# One Greasy Tryptophan, Three Positive Charges: Fitting a Minibinder to SdhE

SdhE is a small bacterial protein that helps attach the FAD cofactor to succinate dehydrogenase. Here, a 66-residue minibinder is reworked a mutation or two at a time, with each design compared against the running best. Both the structures and the verdicts are computed predictions, scored at the modelled interface; nothing has been measured in a lab.

Target, the FAD assembly factor SdhE: MTELSKQKIFWHSRRGMLELDLLLVPFAQEIFETLPLDQQRLYEELLREEDQDLWNWFLDRAEPSELKYKQLIAQILSHKASQA

Starting binder: SEKKVEYIISIGLKVIGLKNDPISRKKLRNLLLEPIKIVDVEVLDESDIVDFFKRKGKIYKSILLQ

In silico complex, binder last:
């Protein structure tokens, strides 16, 4: 993943929902750079999903469209919980 | 650069559907302070900027019209 692509990922971590911003922005700022490349690319894929789908997945109201997102979603939730 | 930030604001107001006036520009600039801190805005192209404001548009428009 190029540095240019990483900067665009930080930009797109802000969503149309405050609740998603509170989950994604701290993760992008604090965790994303520490992830292995395959997990960084998976986060980029996750950001292409719709806000309502993301929110339902974070709330465990629906299964993620891709099973590979499950672990990443858990990491995002874990980071959010660690900030409380 | 400041020129890029002014460009982002101009696109933002157009996507949101607000007038390009000094008050709206200042308000939007203030809302963008945090998003532009974590990104080198020079790397953003027009589609990145448009997509951002398509997502944030309702929230930002509501705030700017208060």
């Amino acid at each position: 993943m190029t540095e240019l692509s990483k900067q665009k990922i930080f930009w797109h971590s802000r969503r149309g929902m405050l609740e998603l911003d509170l989950l994604l922005v701290p993760f992008a700022q604090e965790i994303f750079e520490t992830l292995p490349l395959d997990q960084q690319r998976l986060y980029e894929e996750l950001l292409r999903e719709e806000d309502q789908d993301l929110w339902n997945w974070f709330l465990d109201r629906a299964e993620p469209s891709e099973l590979k997102y499950k672990q990443l979603i858990a990491q995002i939730l874990s980071h959010k919980a660690s900030q409380a | 650069s400041e020129k890029k930030v002014e460009y982002i604001i101009s696109i933002g107001l157009k996507v949101i559907g607000l007038k390009n006036d000094p008050i709206s520009r200042k308000k939007l600039r203030n809302l963008l302070l945090e998003p532009i801190k974590i990104v080198d805005v020079e790397v953003l192209d027009e589609s990145d900027i448009v997509d951002f404001f398509k997502r944030k548009g309702k929230i930002y428009k509501s705030i700017l019209l208060q």

The target site mixes two kinds of chemistry. Leu4, Phe10 and Trp11 offer greasy surface, while Lys8, Arg14 and Arg15 bring positive charge, with the polar Gln7 and His12 among them. A binder has to cover the first group without leaving the second unsatisfied. The starting binder meets the site with a loop, roughly residues 39 to 45, and the helices on either side of it.

## V43M with I59V

Val43 sits in the binder's loop and packs on the target's Leu4 and Gln7. Ile59, on the third helix, packs on the target's Gly16. The first mutation lengthens a side chain and the second trims one.

The double mutant is predicted to grip the target less tightly, so the starting binder remains the running best. Met43 keeps both of its contacts and adds a backbone hydrogen bond to Gln7, but Val59 hardly reaches Gly16. The whole pose also shifts, and binder residues Pro35, Ile38 and Val39 each lose a packing contact. That rearrangement may outweigh the gains, though the two mutations can't be separated.

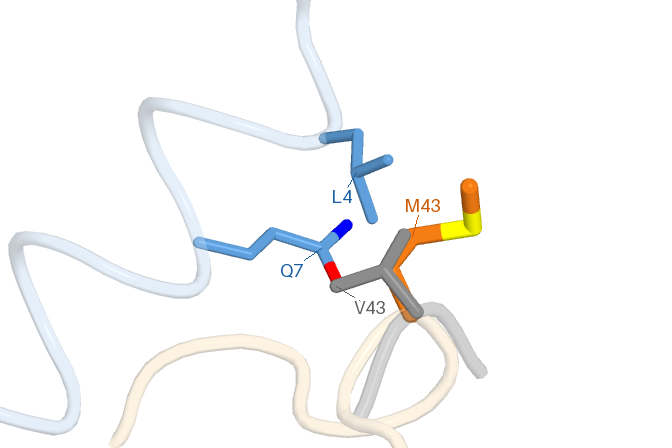
V43M in close-up, with the old side chain in gray, the new one in orange and the target's Leu4 and Gln7 in blue. Throughout, dashed lines are the polar contacts of just the one model drawn; the text goes by what most predictions agree on, which may be fewer bonds.

## I38T

Ile38 lies on the binder's second helix, packed on the target's Gln29. Threonine is smaller and swaps part of that greasy surface for a hydroxyl.

Against the target, the I38T form is predicted to perform better than the running best, and it takes over that role. Thr38 makes only light contact with the target's Gln7, Phe10, Arg14 and Gln29. One likely reason is polarity: a hydroxyl should sit more comfortably than a purely greasy side chain near Arg14 and Gln29.

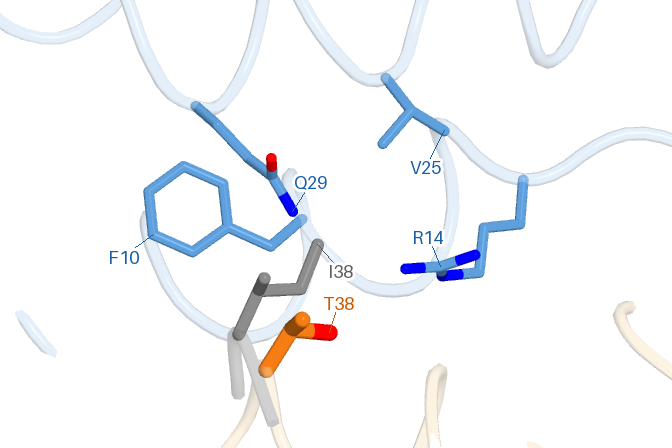
I38T beside the target's Phe10, Arg14, Val25 and Gln29.

## D48Y with R55L

Asp48, on the binder's third helix, is busy. It forms a salt bridge with the target's Lys8, hydrogen bonds with His12, packs on both, and makes a backbone hydrogen bond to Trp11. Arg55, further along the helix, packs on the target's Arg15 despite the matching charge. Both mutations replace a charged side chain with an uncharged one.

Together, D48Y and R55L are predicted to disfavor binding strongly, and the running best stands. The model no longer places the binder with any confidence, so there are no new contacts to read. Tyrosine can't replace the negative charge facing Lys8, which probably contributes, but the pair doesn't show how much each mutation costs.

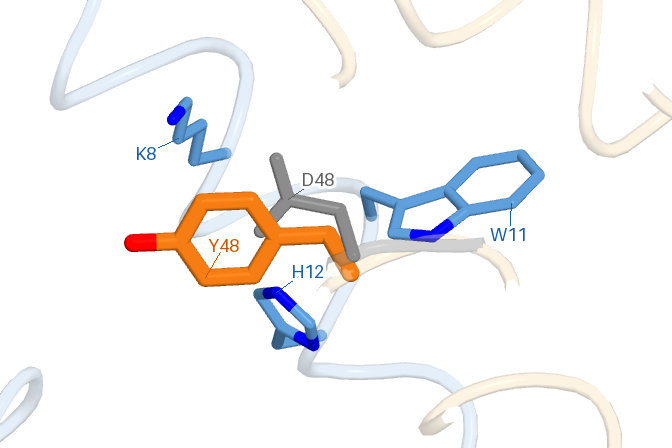
D48Y laid onto the earlier design's pose, near the target's Lys8, Trp11 and His12.

## R55A

This design tests Arg55 by itself, cutting the long side chain that packs on the target's Arg15 down to a single methyl group.

It seems that R55A, when placed in the running best, is unfavorable to binding, at least by prediction. The mutation isn't kept. Ala55 loses the packing on Arg15 and is left with a backbone-to-backbone hydrogen bond to the target's Asp51. Nearby, the binder's Glu34 drops its salt bridge with the target's Arg14. Alanine is probably just too short to cover the surface that arginine reached.

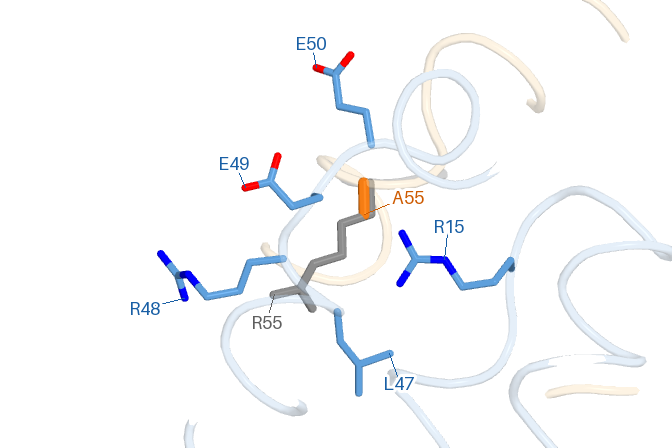
R55A, with the old binder laid onto the new pose, near the target's Arg15, Leu47, Arg48, Glu49 and Glu50.

## E34D with K56E

Glu34, on the binder's second helix, forms a salt bridge with the target's Arg14. Lys56, on the third, pairs with the target's Asp21, packs on Arg14 and Arg15, and hydrogen bonds to the backbone of Arg15. E34D keeps the charge but shortens the side chain; K56E reverses the charge.

The two changes together are predicted to hurt badly, and the running best carries on unchanged. No trustworthy pose emerges. A glutamate at position 56 would repel Asp21 where lysine attracted it, a plausible part of the loss, although E34D may contribute too.

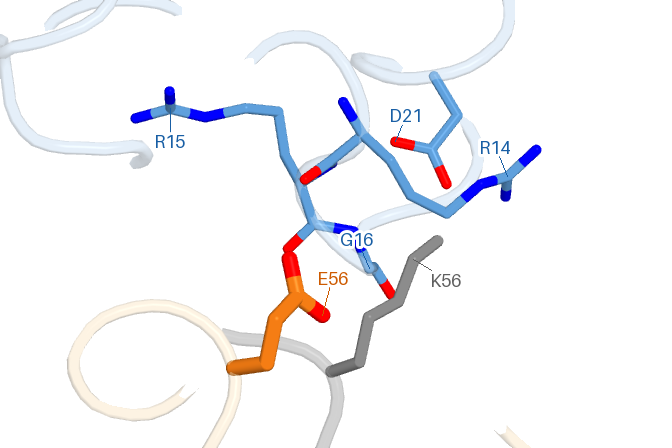
K56E near the target's Arg14, Arg15, Gly16 and Asp21.

## P35M with V43L

Pro35, on the binder's second helix, packs on the target's Arg14. Val43 is back to its contacts with Leu4 and Gln7. Both mutations bring in larger, flexible greasy side chains.

The P35M and V43L form is predicted to grip the target much less tightly, so neither mutation is adopted. Yet the contact list grows: Met35 adds Trp11, and Leu43 adds the target's Glu3. The visible loss is the salt bridge between the binder's Glu34 and the target's Arg14. That may matter, but the contacts don't fully explain so large a drop.

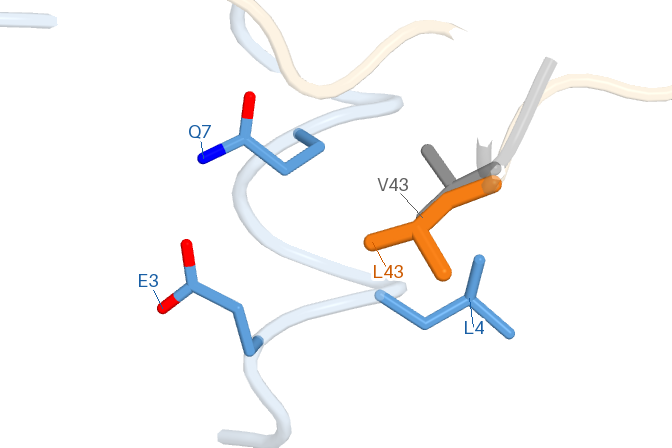
V43L beside the target's Glu3, Leu4 and Gln7.

## D40V with R55M

Asp40, in the binder's loop, makes a backbone hydrogen bond to the target's Gln7. Arg55 packs on Arg15, and methionine offers similar length there without the charge.

Against the target, this form is predicted to perform worse than the running best, which stays in place. Val40 only grazes Gln7, and its hydrogen bond is gone. Met55 still packs on Arg15. The lost hydrogen bond is a reasonable suspect, but the missing arginine charge can't be ruled out.

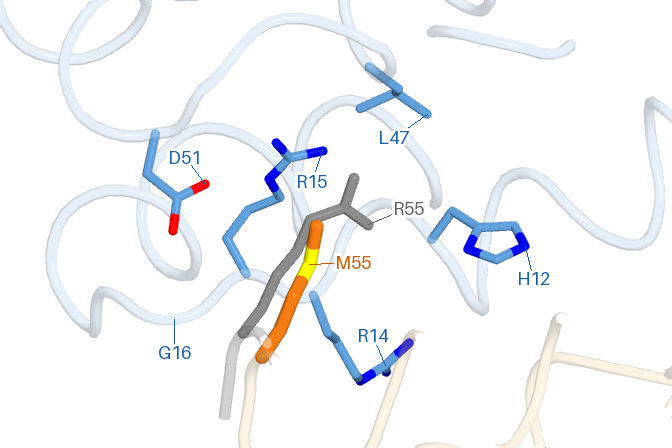
R55M near the target's His12, Arg14, Arg15, Gly16, Leu47 and Asp51.

## K3E with I59E

Lys3, on the binder's first helix, has no steady contact with the target. Ile59 lightly touches the target's Gly16, Met17 and Leu18. Both positions become glutamate.

K3E and I59E together are predicted to disfavor binding, and the running best holds. Glu59 loses even the light contact that isoleucine had, and Glu3 still touches nothing. A charged side chain probably suits the edge of Met17 and Leu18 poorly.

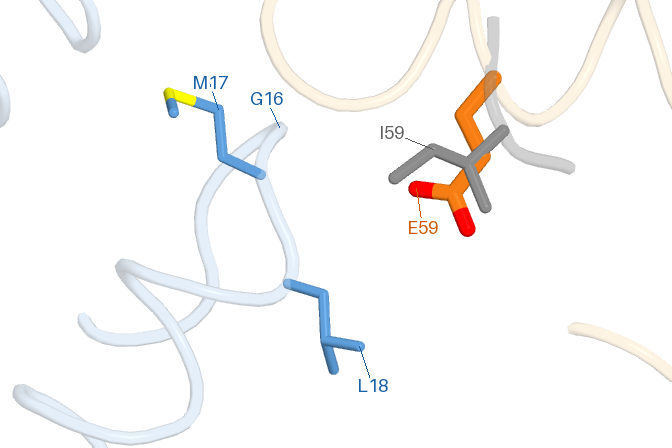
I59E near the target's Gly16, Met17 and Leu18.

## T38D

The mutation returns to position 38, where Thr38 rests lightly against Gln7, Phe10, Arg14 and Gln29. Aspartate is close in size but carries a negative charge.

It seems that T38D is unfavorable to binding in the model, so threonine stays. Asp38 does gain a hydrogen bond to the target's Gln29. With Arg14 nearby, a negative charge might have been expected to help, and the contacts don't explain why it doesn't.

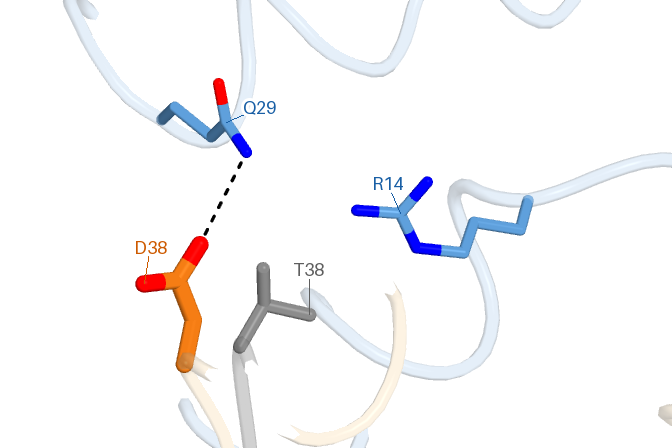
T38D beside the target's Arg14 and Gln29.

## P35Y with I49N

Pro35 packs on the target's Arg14, while Ile49, on the binder's third helix, only brushes Trp11. One mutation introduces a bulky aromatic ring, the other a polar amide.

The pair is predicted to hurt badly, and it is set aside. The binder's placement becomes uncertain, leaving no contacts to interpret. Asparagine is a poorer match than isoleucine for greasy Trp11, which may contribute, but the blame can't be divided.

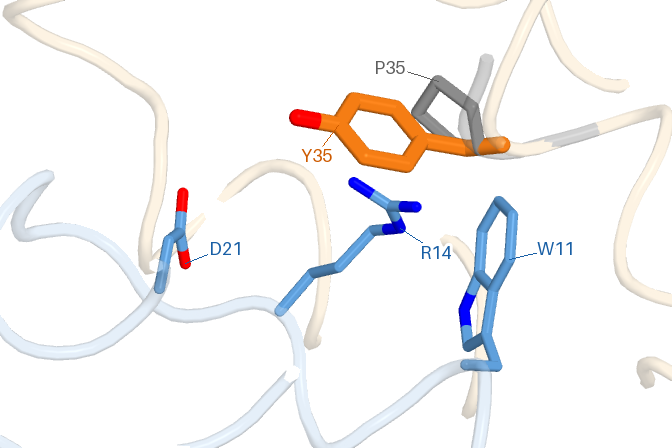
P35Y laid onto the earlier design's pose, near the target's Trp11, Arg14 and Asp21.

## E42N with I59M

Glu42, in the binder's loop, has no steady contact with the target; asparagine removes its charge. Ile59 lightly touches Gly16, Met17 and Leu18, and methionine keeps it greasy but more flexible.

The E42N and I59M form is predicted to grip the target more tightly, and it becomes the running best. Neither new side chain makes a steady contact, so the interface doesn't reveal the reason. Removing a negative charge could have an effect at a distance, but nothing here isolates it.

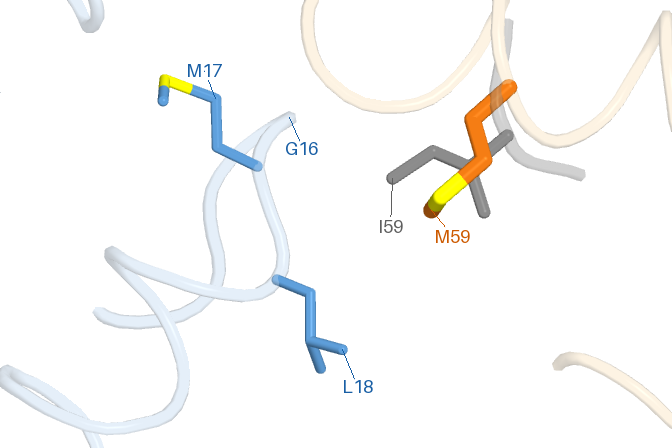
I59M near the target's Gly16, Met17 and Leu18.

## Y7E with D51A

Tyr7, on the binder's first helix, doesn't touch the target. The binder's Asp51, on the third helix, lies lightly against His12. The pair adds one negative charge and removes another.

Against the target, this form is predicted to perform better than the running best, so both mutations are carried forward. Glu7 still makes no contact, and Ala51 touches His12 as lightly as before. The one gain is indirect: the binder's Val39 now packs on Gln7 as well. Which mutation matters remains open.

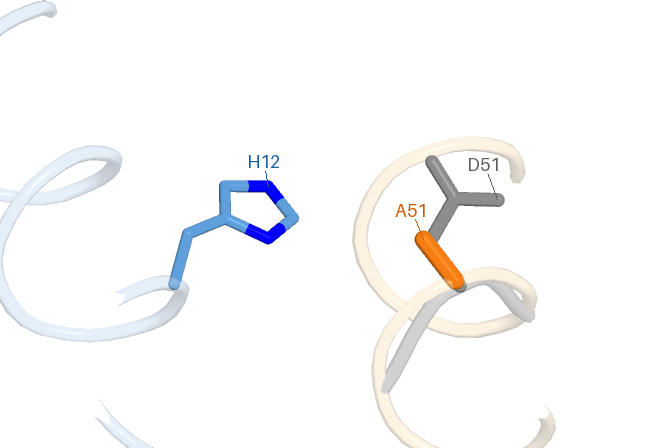
D51A beside the target's His12.

## V43W with D48H

Val43 packs on Leu4 and Gln7, and Asp48 holds its network with Lys8, Trp11 and His12. Tryptophan is far larger than valine, and histidine gives up aspartate's negative charge.

Together, V43W and D48H are predicted to disfavor binding strongly, and the running best is untouched. The model can't settle on a pose. Histidine offers no negative partner for Lys8, a likely part of the problem, though the oversized tryptophan may share it.

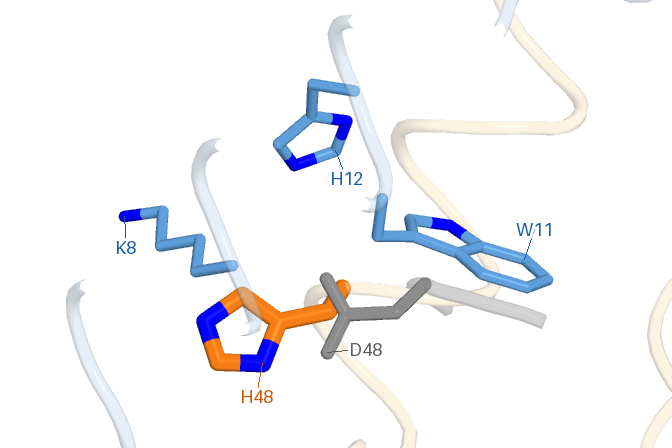
D48H near the target's Lys8, Trp11 and His12.

## E6Q with D45T

Glu6, on the binder's first helix, doesn't contact the target. Asp45, in the loop, forms a salt bridge with the target's Lys8. Both mutations replace an acid with a neutral polar side chain.

It seems that the pair is strongly unfavorable to binding, as modelled, and the running best stays. Thr45 grazes Lys8 without the salt bridge. The binder's Thr38 also loses a hydrogen bond to Arg14, and Val39 loses its packing on Phe10. The missing charge opposite Lys8 is the simplest explanation, with E6Q a possible contributor.

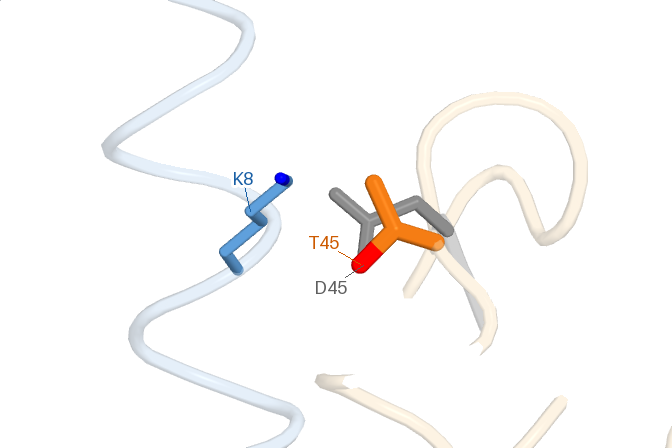
D45T beside the target's Lys8.

## L33A with I36F

Leu33 and Ile36 both lie on the binder's second helix, and neither steadily touches the target. One shrinks; the other becomes aromatic.

The combined change is predicted to hurt, so it goes no further. Phe36 does gain packing on Trp11, but the binder's Val39 loses its contact with Phe10. The new aromatic contact may come at the expense of the loop's fit, though L33A could also be involved.

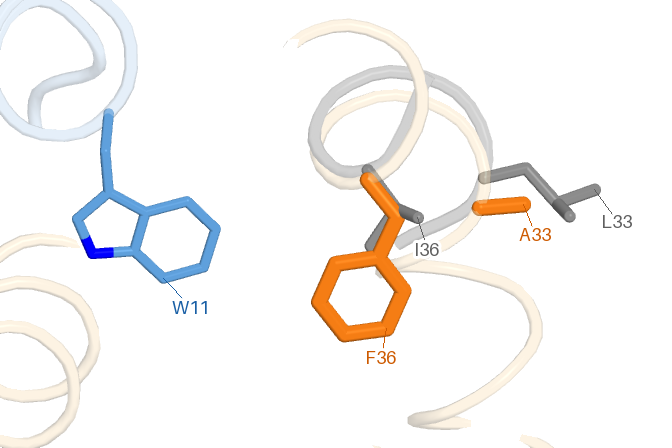
I36F and L33A, with the target's Trp11.

## P35L with L44F

Pro35 packs on Arg14, and Leu44, in the binder's loop, packs on Trp11. Leucine replaces the rigid proline, and phenylalanine enlarges the loop residue.

This form is predicted to grip the target much less tightly, leaving the running best as it is. No reliable pose survives. The extra bulk of Phe44 may not fit, but losing proline is an equally open explanation.

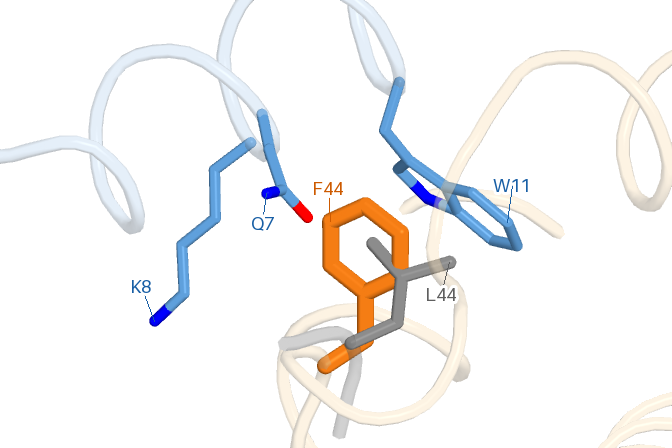
L44F near the target's Gln7, Lys8 and Trp11.

## V5K with K58P

Val5, on the binder's first helix, and Lys58, on the third, both lack steady contact with the target. Lysine adds a charge to one helix, and proline interrupts the usual backbone pattern of the other.

Against the target, the pair is predicted to perform on a par with the running best, which is kept. Neither new residue touches the target, consistent with the small effect.

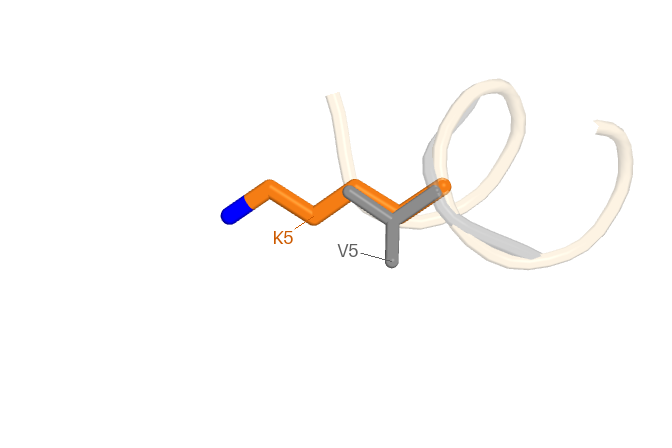
V5K on the binder's first helix, with no target residue close enough to be drawn.

## V39L

Val39, in the binder's loop, packs on the target's Gln7, Phe10 and Trp11. Leucine is greasy too, but slightly larger.

By prediction, V39L strongly disfavors binding, and the running best stays. Leu39 keeps Gln7 and Trp11 but loses Phe10, and the binder's Thr38 loses its hydrogen bond to Arg14. The extra bulk probably disturbs a close fit.

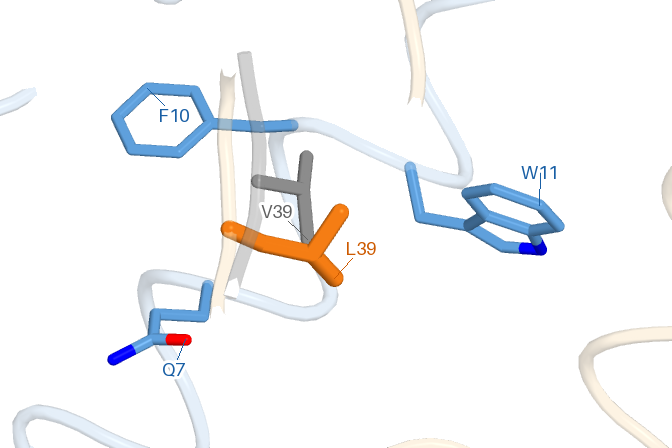
V39L beside the target's Gln7, Phe10 and Trp11.

## The final design

The overall best carries Y7E, I38T, E42N, D51A and I59M, and is predicted to bind far better than the starting binder.

Final binder: SEKKVEEIISIGLKVIGLKNDPISRKKLRNLLLEPIKTVDVNVLDESDIVAFFKRKGKMYKSILLQ

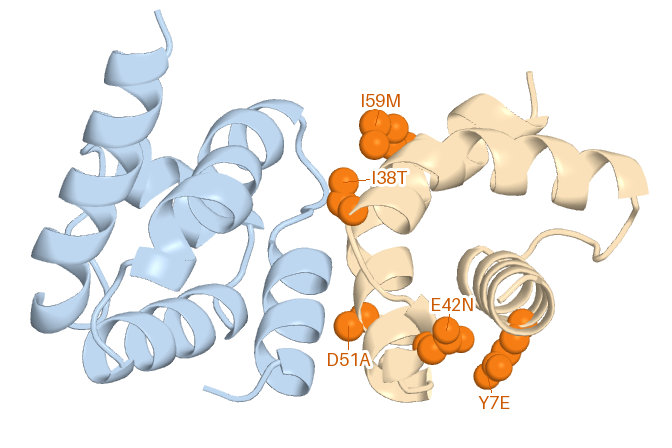
The whole final complex, with the target in pale blue, the binder in pale orange and the side chains that differ from the start as orange spheres.

## What this target wants from a binder

The predictions favor a compact, greasy loop flanked by well-placed charges. At position 39, valine covers Gln7, Phe10 and Trp11, and even leucine alone costs a great deal. Valine at 43 and leucine at 44 also look worth keeping, although their larger replacements were only tried alongside other mutations. The same caution applies to proline at 35, where methionine, tyrosine and leucine all appeared in much weaker pairs. Phe52, packed on Trp11 and Arg14, was never varied.

Around that core, Lys8 appears to want negative partners, aspartate at 45 and 48, while lysine at 56 answers the target's Asp21. Every design that neutralized or reversed one of these charges did far worse, always with a second mutation present. Arginine at 55 is favored for its reach; alanine alone is worse, and methionine did no better in a pair. Position 38 prefers small, neutral, polar threonine to isoleucine or aspartate.

Avoid adding bulk to the loop, and don't count contacts as proof of improvement: several designs gained some and still fell behind. Mutations away from the main contacts can help too, as the pairs containing E42N and Y7E suggest, but these predictions don't say why.